# Mutating a minibinder against ribosomal protein uL23

The target is large ribosomal subunit protein uL23 from a Candidatus Saccharibacteria bacterium.

Target sequence: MTPITLKPVITEKSMTMAAKGVYMFDVNPRANKPLIATAVKDQFKVDATQVRILIIKGKVKKFKGVEGQRKDKKRAYVTVKKGQKIAVFEINEEAK

Starting binder: GEYEDRMEIALFGYEEVGQNYLENKEDLSKKDIKEMKDSFLDFLDDFADILGADSAEEMLEYILNYVDEKDSEEAKKAKKNMDELFAVQ

A model of the two together, with the target as the first chain:
Amino acid sequence: MTPITLKPVITEKSMTMAAKGVYMFDVNPRANKPLIATAVKDQFKVDATQVRILIIKGKVKKFKGVEGQRKDKKRAYVTVKKGQKIAVFEINEEAK
Amino acid sequence: GEYEDRMEIALFGYEEVGQNYLENKEDLSKKDIKEMKDSFLDFLDDFADILGADSAEEMLEYILNYVDEKDSEEAKKAKKNMDELFAVQ
């Protein structure tokens, strides 16, 4: 089993979705919903109740007049169990 | 409420696919375009069940209505790009 990398997508909009319990990750194109759910539980200790995937087409680069490689990725929208949070998407609260 | 939250998530996916199409449209093959359309319809199908739509296509109609209500430049841009994407055969 090939390990997958969960790269958090941190933008103003993704943070808004995180407040609603939906977390965005870029993952390699070989990942699937079960692998992503397992990786999220293993890496962030939360339970994914839903995983939605969009294919993001990569840019084609021409090299010496020949079409280059398109490096696609998947963008995962992971809904977590109510009450759980993924810390990477939280604004760090000051301990005072 | 929860309906608005789910529609916002679906709209965000709609916007992302639209932007991805715009950035790459001169280099996308018919296979690429089919993958993008199928991927987005699969994405929507997960929402259709929760929001009471009968299909991903009906859910797309819900999104188009929601886009008209949002009156945002991002939503308008997404609609233009997604109309182009779905017009390709």

Every structure and binding effect described here is computed, not measured.

## Mutant 1: I9M, E16A, N20T

In the binder's first helix, I9 rests on target M17, V22 and Y77, E16 pairs with target R75, and N20 hydrogen-bonds to the target's K57 backbone. True or false: these mutations are predicted to favor binding over the starting design.

Result: False; they strongly disfavor it. No reliable bound structure emerges, so the cause is uncertain, though alanine cannot keep E16's salt bridge.

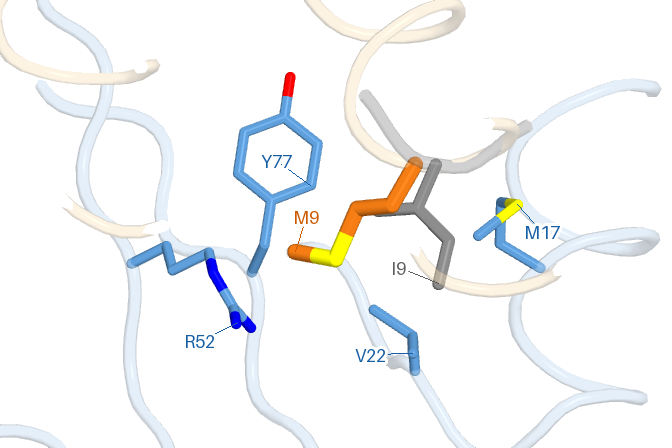
I9M near target M17, V22 and Y77, with the old side chain gray, the new one orange and target residues blue. Dashes in these pictures mark polar contacts in a single prediction; only those that persist from model to model count as bonds in the text.

## Mutant 2: D5N, N24D, I50L

Binder D5 forms a salt bridge with target K20, N24 grazes the target's K57–K59 loop, and I50 grazes target R52. Is this mutant predicted to bind more tightly or more loosely than the best design so far?

Result: More loosely. Binder D24 adds no firm contact, L50 loses touch with the target, and neutral N5 gives up the salt bridge, a plausible cost.

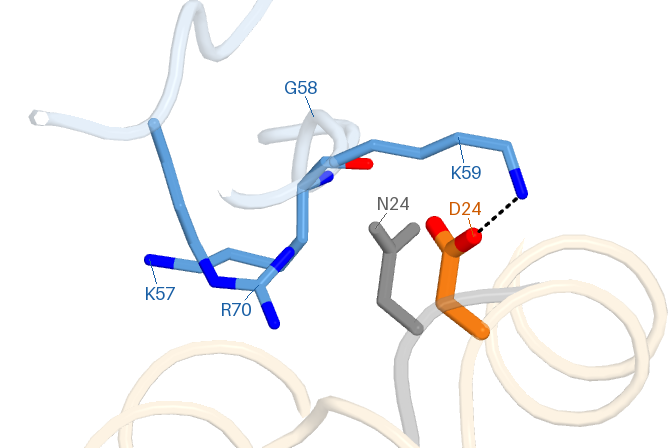
N24D beside target K57, G58, K59 and R70.

## Mutant 3: E16D, E35Q, E74Q

These binder glutamates pair with target R75, K57 and K13, respectively. What is the expected affinity change?

Result: None to speak of. Binder D16 keeps the link to target R75 and also reaches K13, perhaps offsetting the bridge lost at binder Q74. Binder Q35 holds target K57 by a hydrogen bond. The starting design stays.

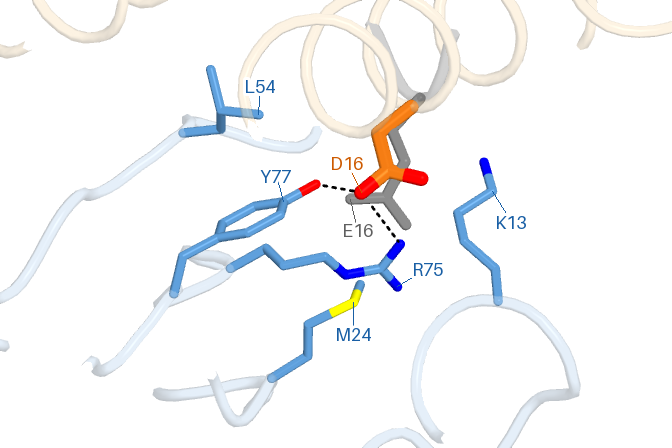
E16D near target K13, R75 and Y77.

## Mutant 4: E8D, I50D, D54K

Binder E8, in the first helix, and D54, in a loop, make no lasting target contact; I50, in the second helix, grazes target R52. Is this mutant predicted to bind less well than the best design so far?

Result: No, it binds better in the model, and all three mutations carry forward. Binder D8 forms a salt bridge with target K20 and D50 with target R52, while binder K54 stays unengaged. Matching these positive charges probably explains the gain.

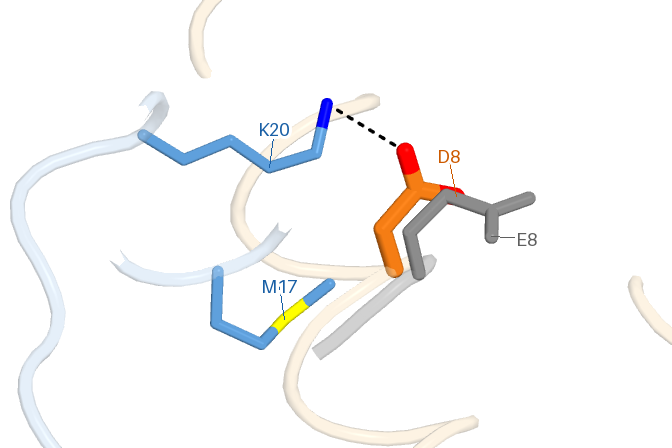
E8D beside target M17 and K20.

## Mutant 5: I9Q, E16P, D46E

Binder I9 sits on the target's M17, V22 and Y77 patch, E16 pairs with target R75, and D46 with target K33. True or false: these mutations are predicted to favor binding over the best design so far.

Result: False; they strongly disfavor it, and no dependable complex is modelled. Glutamine brings polarity to a greasy patch, and proline both removes a charge and tends to break helices; either could be responsible.

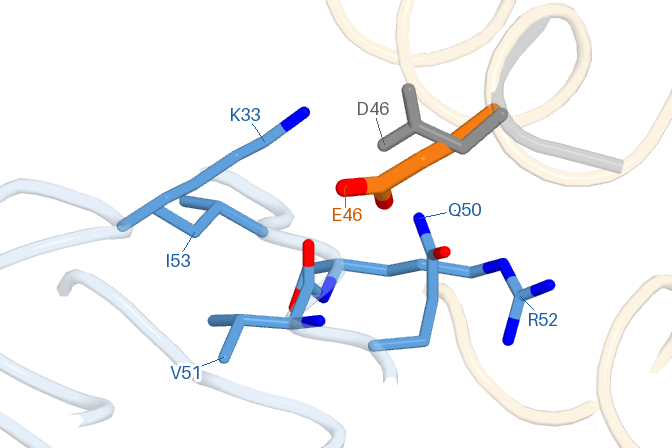
D46E, laid onto the earlier design's pose, near target K33 and R52.

## Mutant 6: R6L, I9V, I63V

Binder R6 brushes target T79, I9 contacts target M17, V22 and Y77, and I63, in the third helix, has no steady target partner. Is predicted binding tighter or looser than for the best design so far?

Result: Tighter, and all three mutations are kept. Binder V9 retains the same partners, L6 brushes target R52, and V63 remains unengaged. The contacts explain little, though removing a positive charge near target R52 may help.

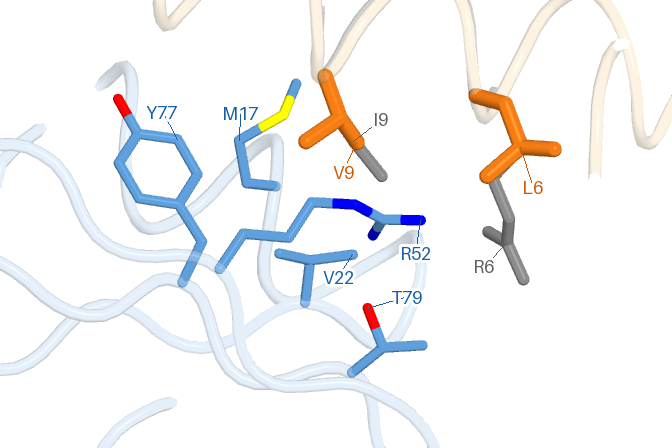
I9V and R6L near target M17, V22, R52, Y77 and T79.

## Mutant 7: Y3L, N24L, S39D

Binder Y3 has no steady contact, N24 skims the target's K57–K59 loop, and S39 hydrogen-bonds to the target's I55 backbone. What is the expected affinity change?

Result: Essentially none, so nothing is adopted. Binder L24 leans on target K57 and K59, but D39 loses the hydrogen bond and binder D32 its bridge to target K57. Gains and losses may cancel.

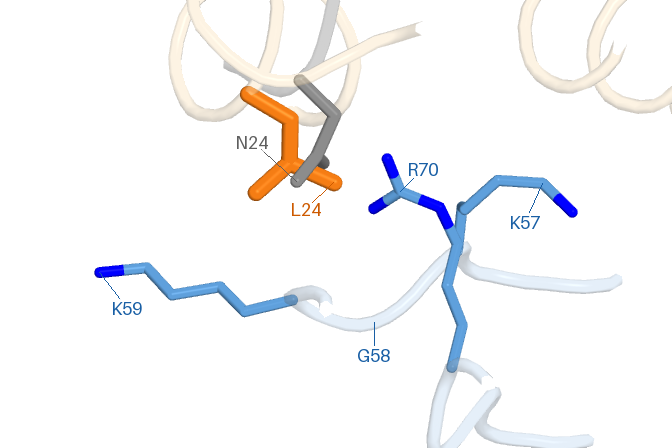
N24L beside target K57, G58, K59 and R70.

## Mutant 8: N20F, L28F, F40L

Binder N20 hydrogen-bonds to the target's K57 backbone, loop residue L28 lies against that lysine, and F40 grazes target L54. Is this mutant predicted to bind less well than the best design so far?

Result: Yes, less well. Binder F28 and L40 keep similar contacts, but F20 cannot make asparagine's hydrogen bond, and binder D27 loses its backbone bond to target R70. These polar losses may outweigh the added bulk.

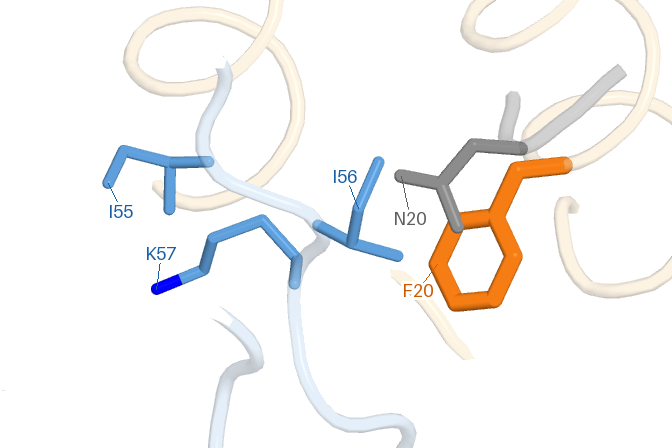
N20F beside target I55, I56 and K57.

## Mutant 9: E15M, S39D, F40I

Binder E15 pairs with target K13, S39 bonds to the target's I55 backbone, and F40 lightly touches target L54. True or false: these mutations are predicted to favor binding over the best design so far.

Result: False; predicted binding is about unchanged. Binder M15 leaves the target, D39 loses the hydrogen bond, and I40 still brushes target L54. Binder D32 again releases target K57. These links appear individually dispensable.

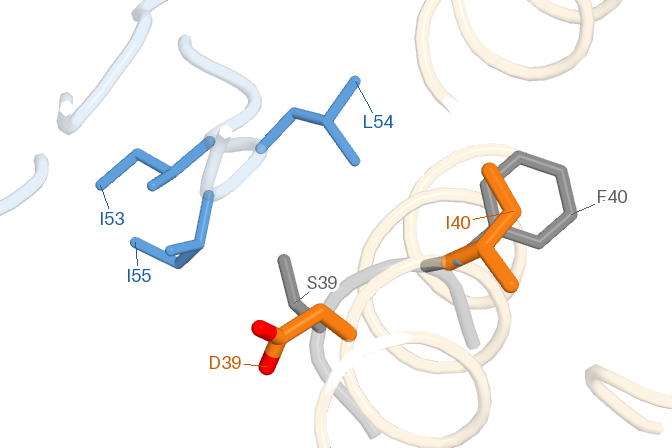
S39D and F40I near target I53, L54 and I55.

## Mutant 10: G13V, E15Q, E16Q

Binder G13 lies just short of target L54 and Y77, while E15 and E16 pair with target K13 and R75. Is predicted binding tighter or looser than for the best design so far?

Result: Looser. Both salt bridges disappear. Binder V13 presses on target L54 and Y77, while binder V9 and F12 lose Y77 and F43 loses L54, suggesting that valine crowds out its neighbors.

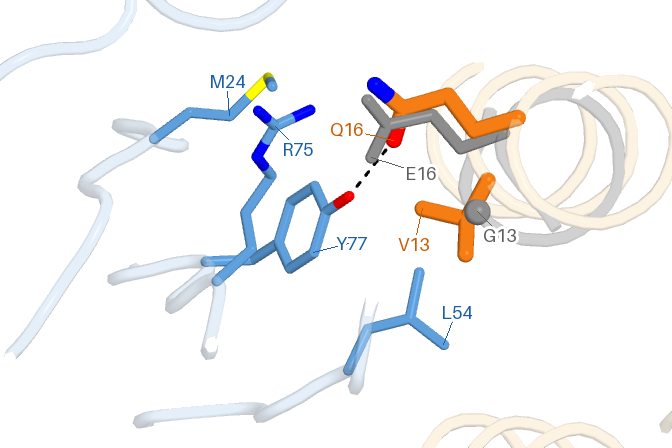
E16Q and G13V near target L54, R75 and Y77.

## Mutant 11: D27I, D32E, F47R

Binder D27 bonds through its backbone to target R70, D32 bridges to target K57 and R70, and F47 rests on target R52. What is the expected affinity change?

Result: A large decrease. Binder I27 keeps the backbone bond and adds contact with target V60, but E32 loses the bridge to target K57. Binder R47 puts a positive charge against target R52, and that repulsion is a likely contributor.

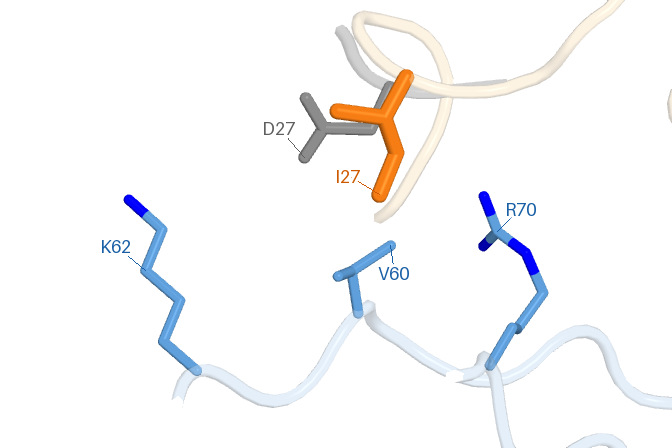
D27I near target V60, K62 and R70.

## Mutant 12: G13S, L28Y, D32Y

Binder G13 faces target L54 and Y77, L28 touches target K57, and D32 pairs with target K57 and R70. Is this mutant predicted to bind less well than the best design so far?

Result: Yes, less well. Binder S13 meets target Y77, Y28 hydrogen-bonds to the backbone of target K57 and G58, and Y32 to target Q69. These additions apparently cannot repay the loss of binder D32's salt bridges and D27's backbone bond.

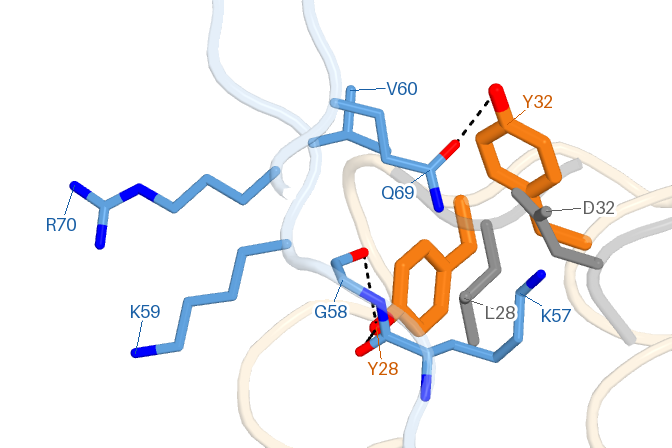
L28Y and D32Y near target K57, G58, V60, Q69 and R70.

## Mutant 13: D27E, D32Y, E35W

Binder D27 and D32 engage target R70, while D32 and E35 pair with target K57. True or false: these mutations are predicted to favor binding over the best design so far.

Result: False; they strongly disfavor it. Binder E27 touches target V60, Y32 bonds to target D72, and W35 lies on target I55. The old polar links are all gone, probably leaving target K57 and R70 poorly compensated.

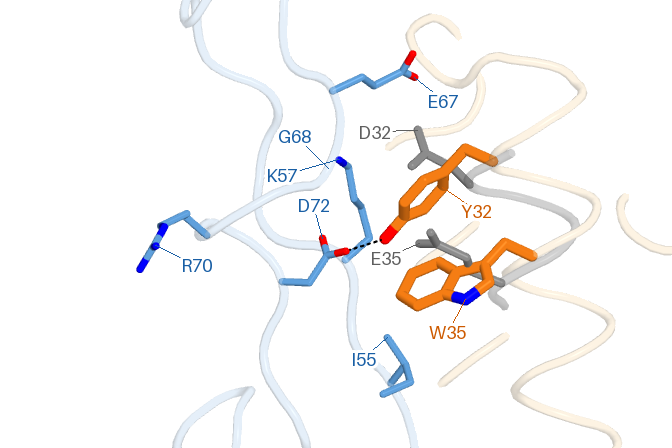
D32Y and E35W near target I55, K57, R70 and D72.

## Mutant 14: E15N, E35Q, F47W

Binder E15 and E35 pair with target K13 and K57, and F47 lies against target R52. Is predicted binding tighter or looser than for the best design so far?

Result: Looser. Binder N15 disengages, Q35 hydrogen-bonds to target K57, and W47 stays on target R52, but binder D46 loses its backbone bond to that arginine. Earlier mutants tolerate E35Q and the loss of E15, so suspicion falls on the bulkier tryptophan.

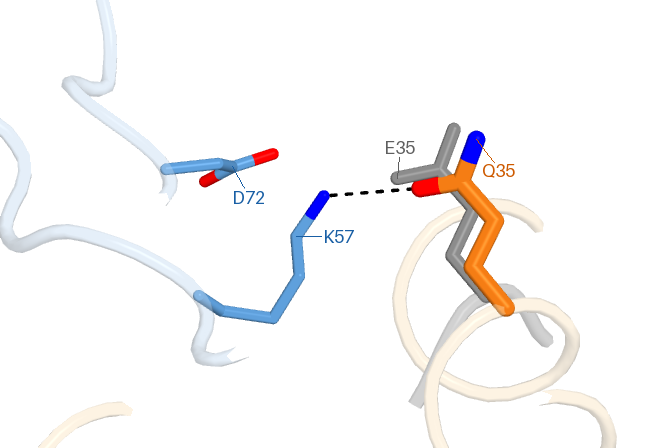
E35Q between target K57 and D72.

## Mutant 15: E16F, N24W, S39F

Binder E16 bonds to target R75 and Y77, N24 skims the target's K57–K59 loop, and S39 bonds to the target's I55 backbone. What is the expected affinity change?

Result: A decrease. Each ring finds a surface: binder F16 on target I56 and R75, W24 on target G58 and K59, and F39 on target I55. The lost acid may matter most, since every mutant lacking one at binder position 16 fares worse.

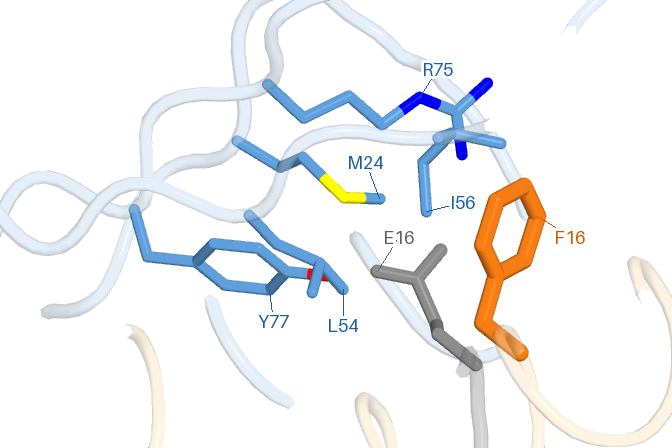
E16F near target I56, R75 and Y77.

## Mutant 16: M36W, F43Y, E74D

Binder M36 touches target K57, F43 lies across target R52, L54 and Y77, and E74, in the fourth helix, pairs with target K13. Is this mutant predicted to bind less well than the best design so far?

Result: Yes, less well. Binder W36 gains a bond to the target's I55 backbone, but Y43 loses target Y77 and D74 loses target K13. Binder D32 also loses its salt bridges, perhaps displaced by the tryptophan.

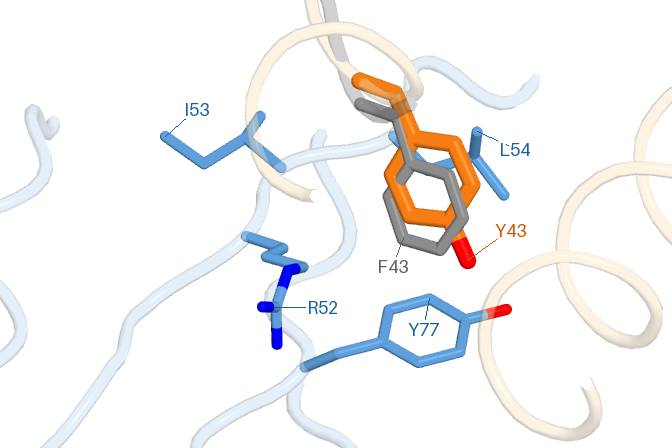
F43Y near target R52, L54 and Y77.

## What the target wants

The best design overall is mutant 6, which carries R6L, E8D, I9V, I50D, D54K and I63V and is predicted to bind better than the starting design.

Final binder: GEYEDLMDVALFGYEEVGQNYLENKEDLSKKDIKEMKDSFLDFLDDFADDLGAKSAEEMLEYVLNYVDEKDSEEAKKAKKNMDELFAVQ

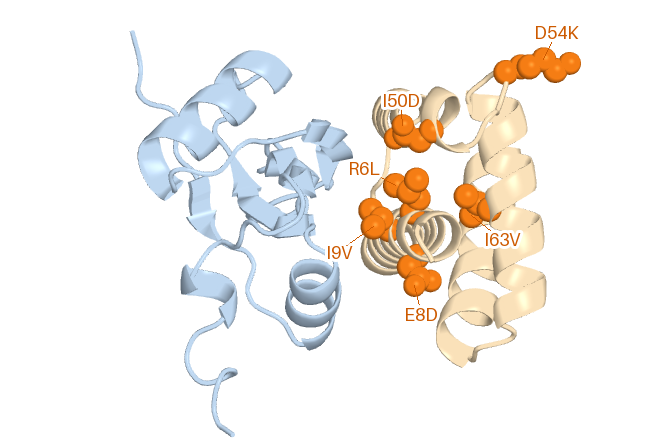
The final complex, with the target pale blue, the binder pale orange and side chains that differ from the start as orange spheres.

Because mutations come in groups, single-position lessons are inferences. The predictions favor a snug hydrophobic center: binder V9, F12, V17 and F43 cover target M17, V22, M24, L54 and Y77. A compact, branched side chain suits binder position 9, and glycine suits position 13.

Around that center, they favor acids facing the target's positive charges: binder D5 and D8 for target K20, glutamate or aspartate at 16 for R75, D32 for K57 and R70, D46 for K33, and D50 for R52. Binder N20 supplies a hydrogen bond to the target backbone, and F47 a flat ring against target R52. Binder positions 15, 39 and 40 tolerate some change.

The predictions argue against a positive charge beside target R52, against removing the acid at binder position 16 or 32, and against trading polar links for large aromatic rings, even where those rings make new contacts.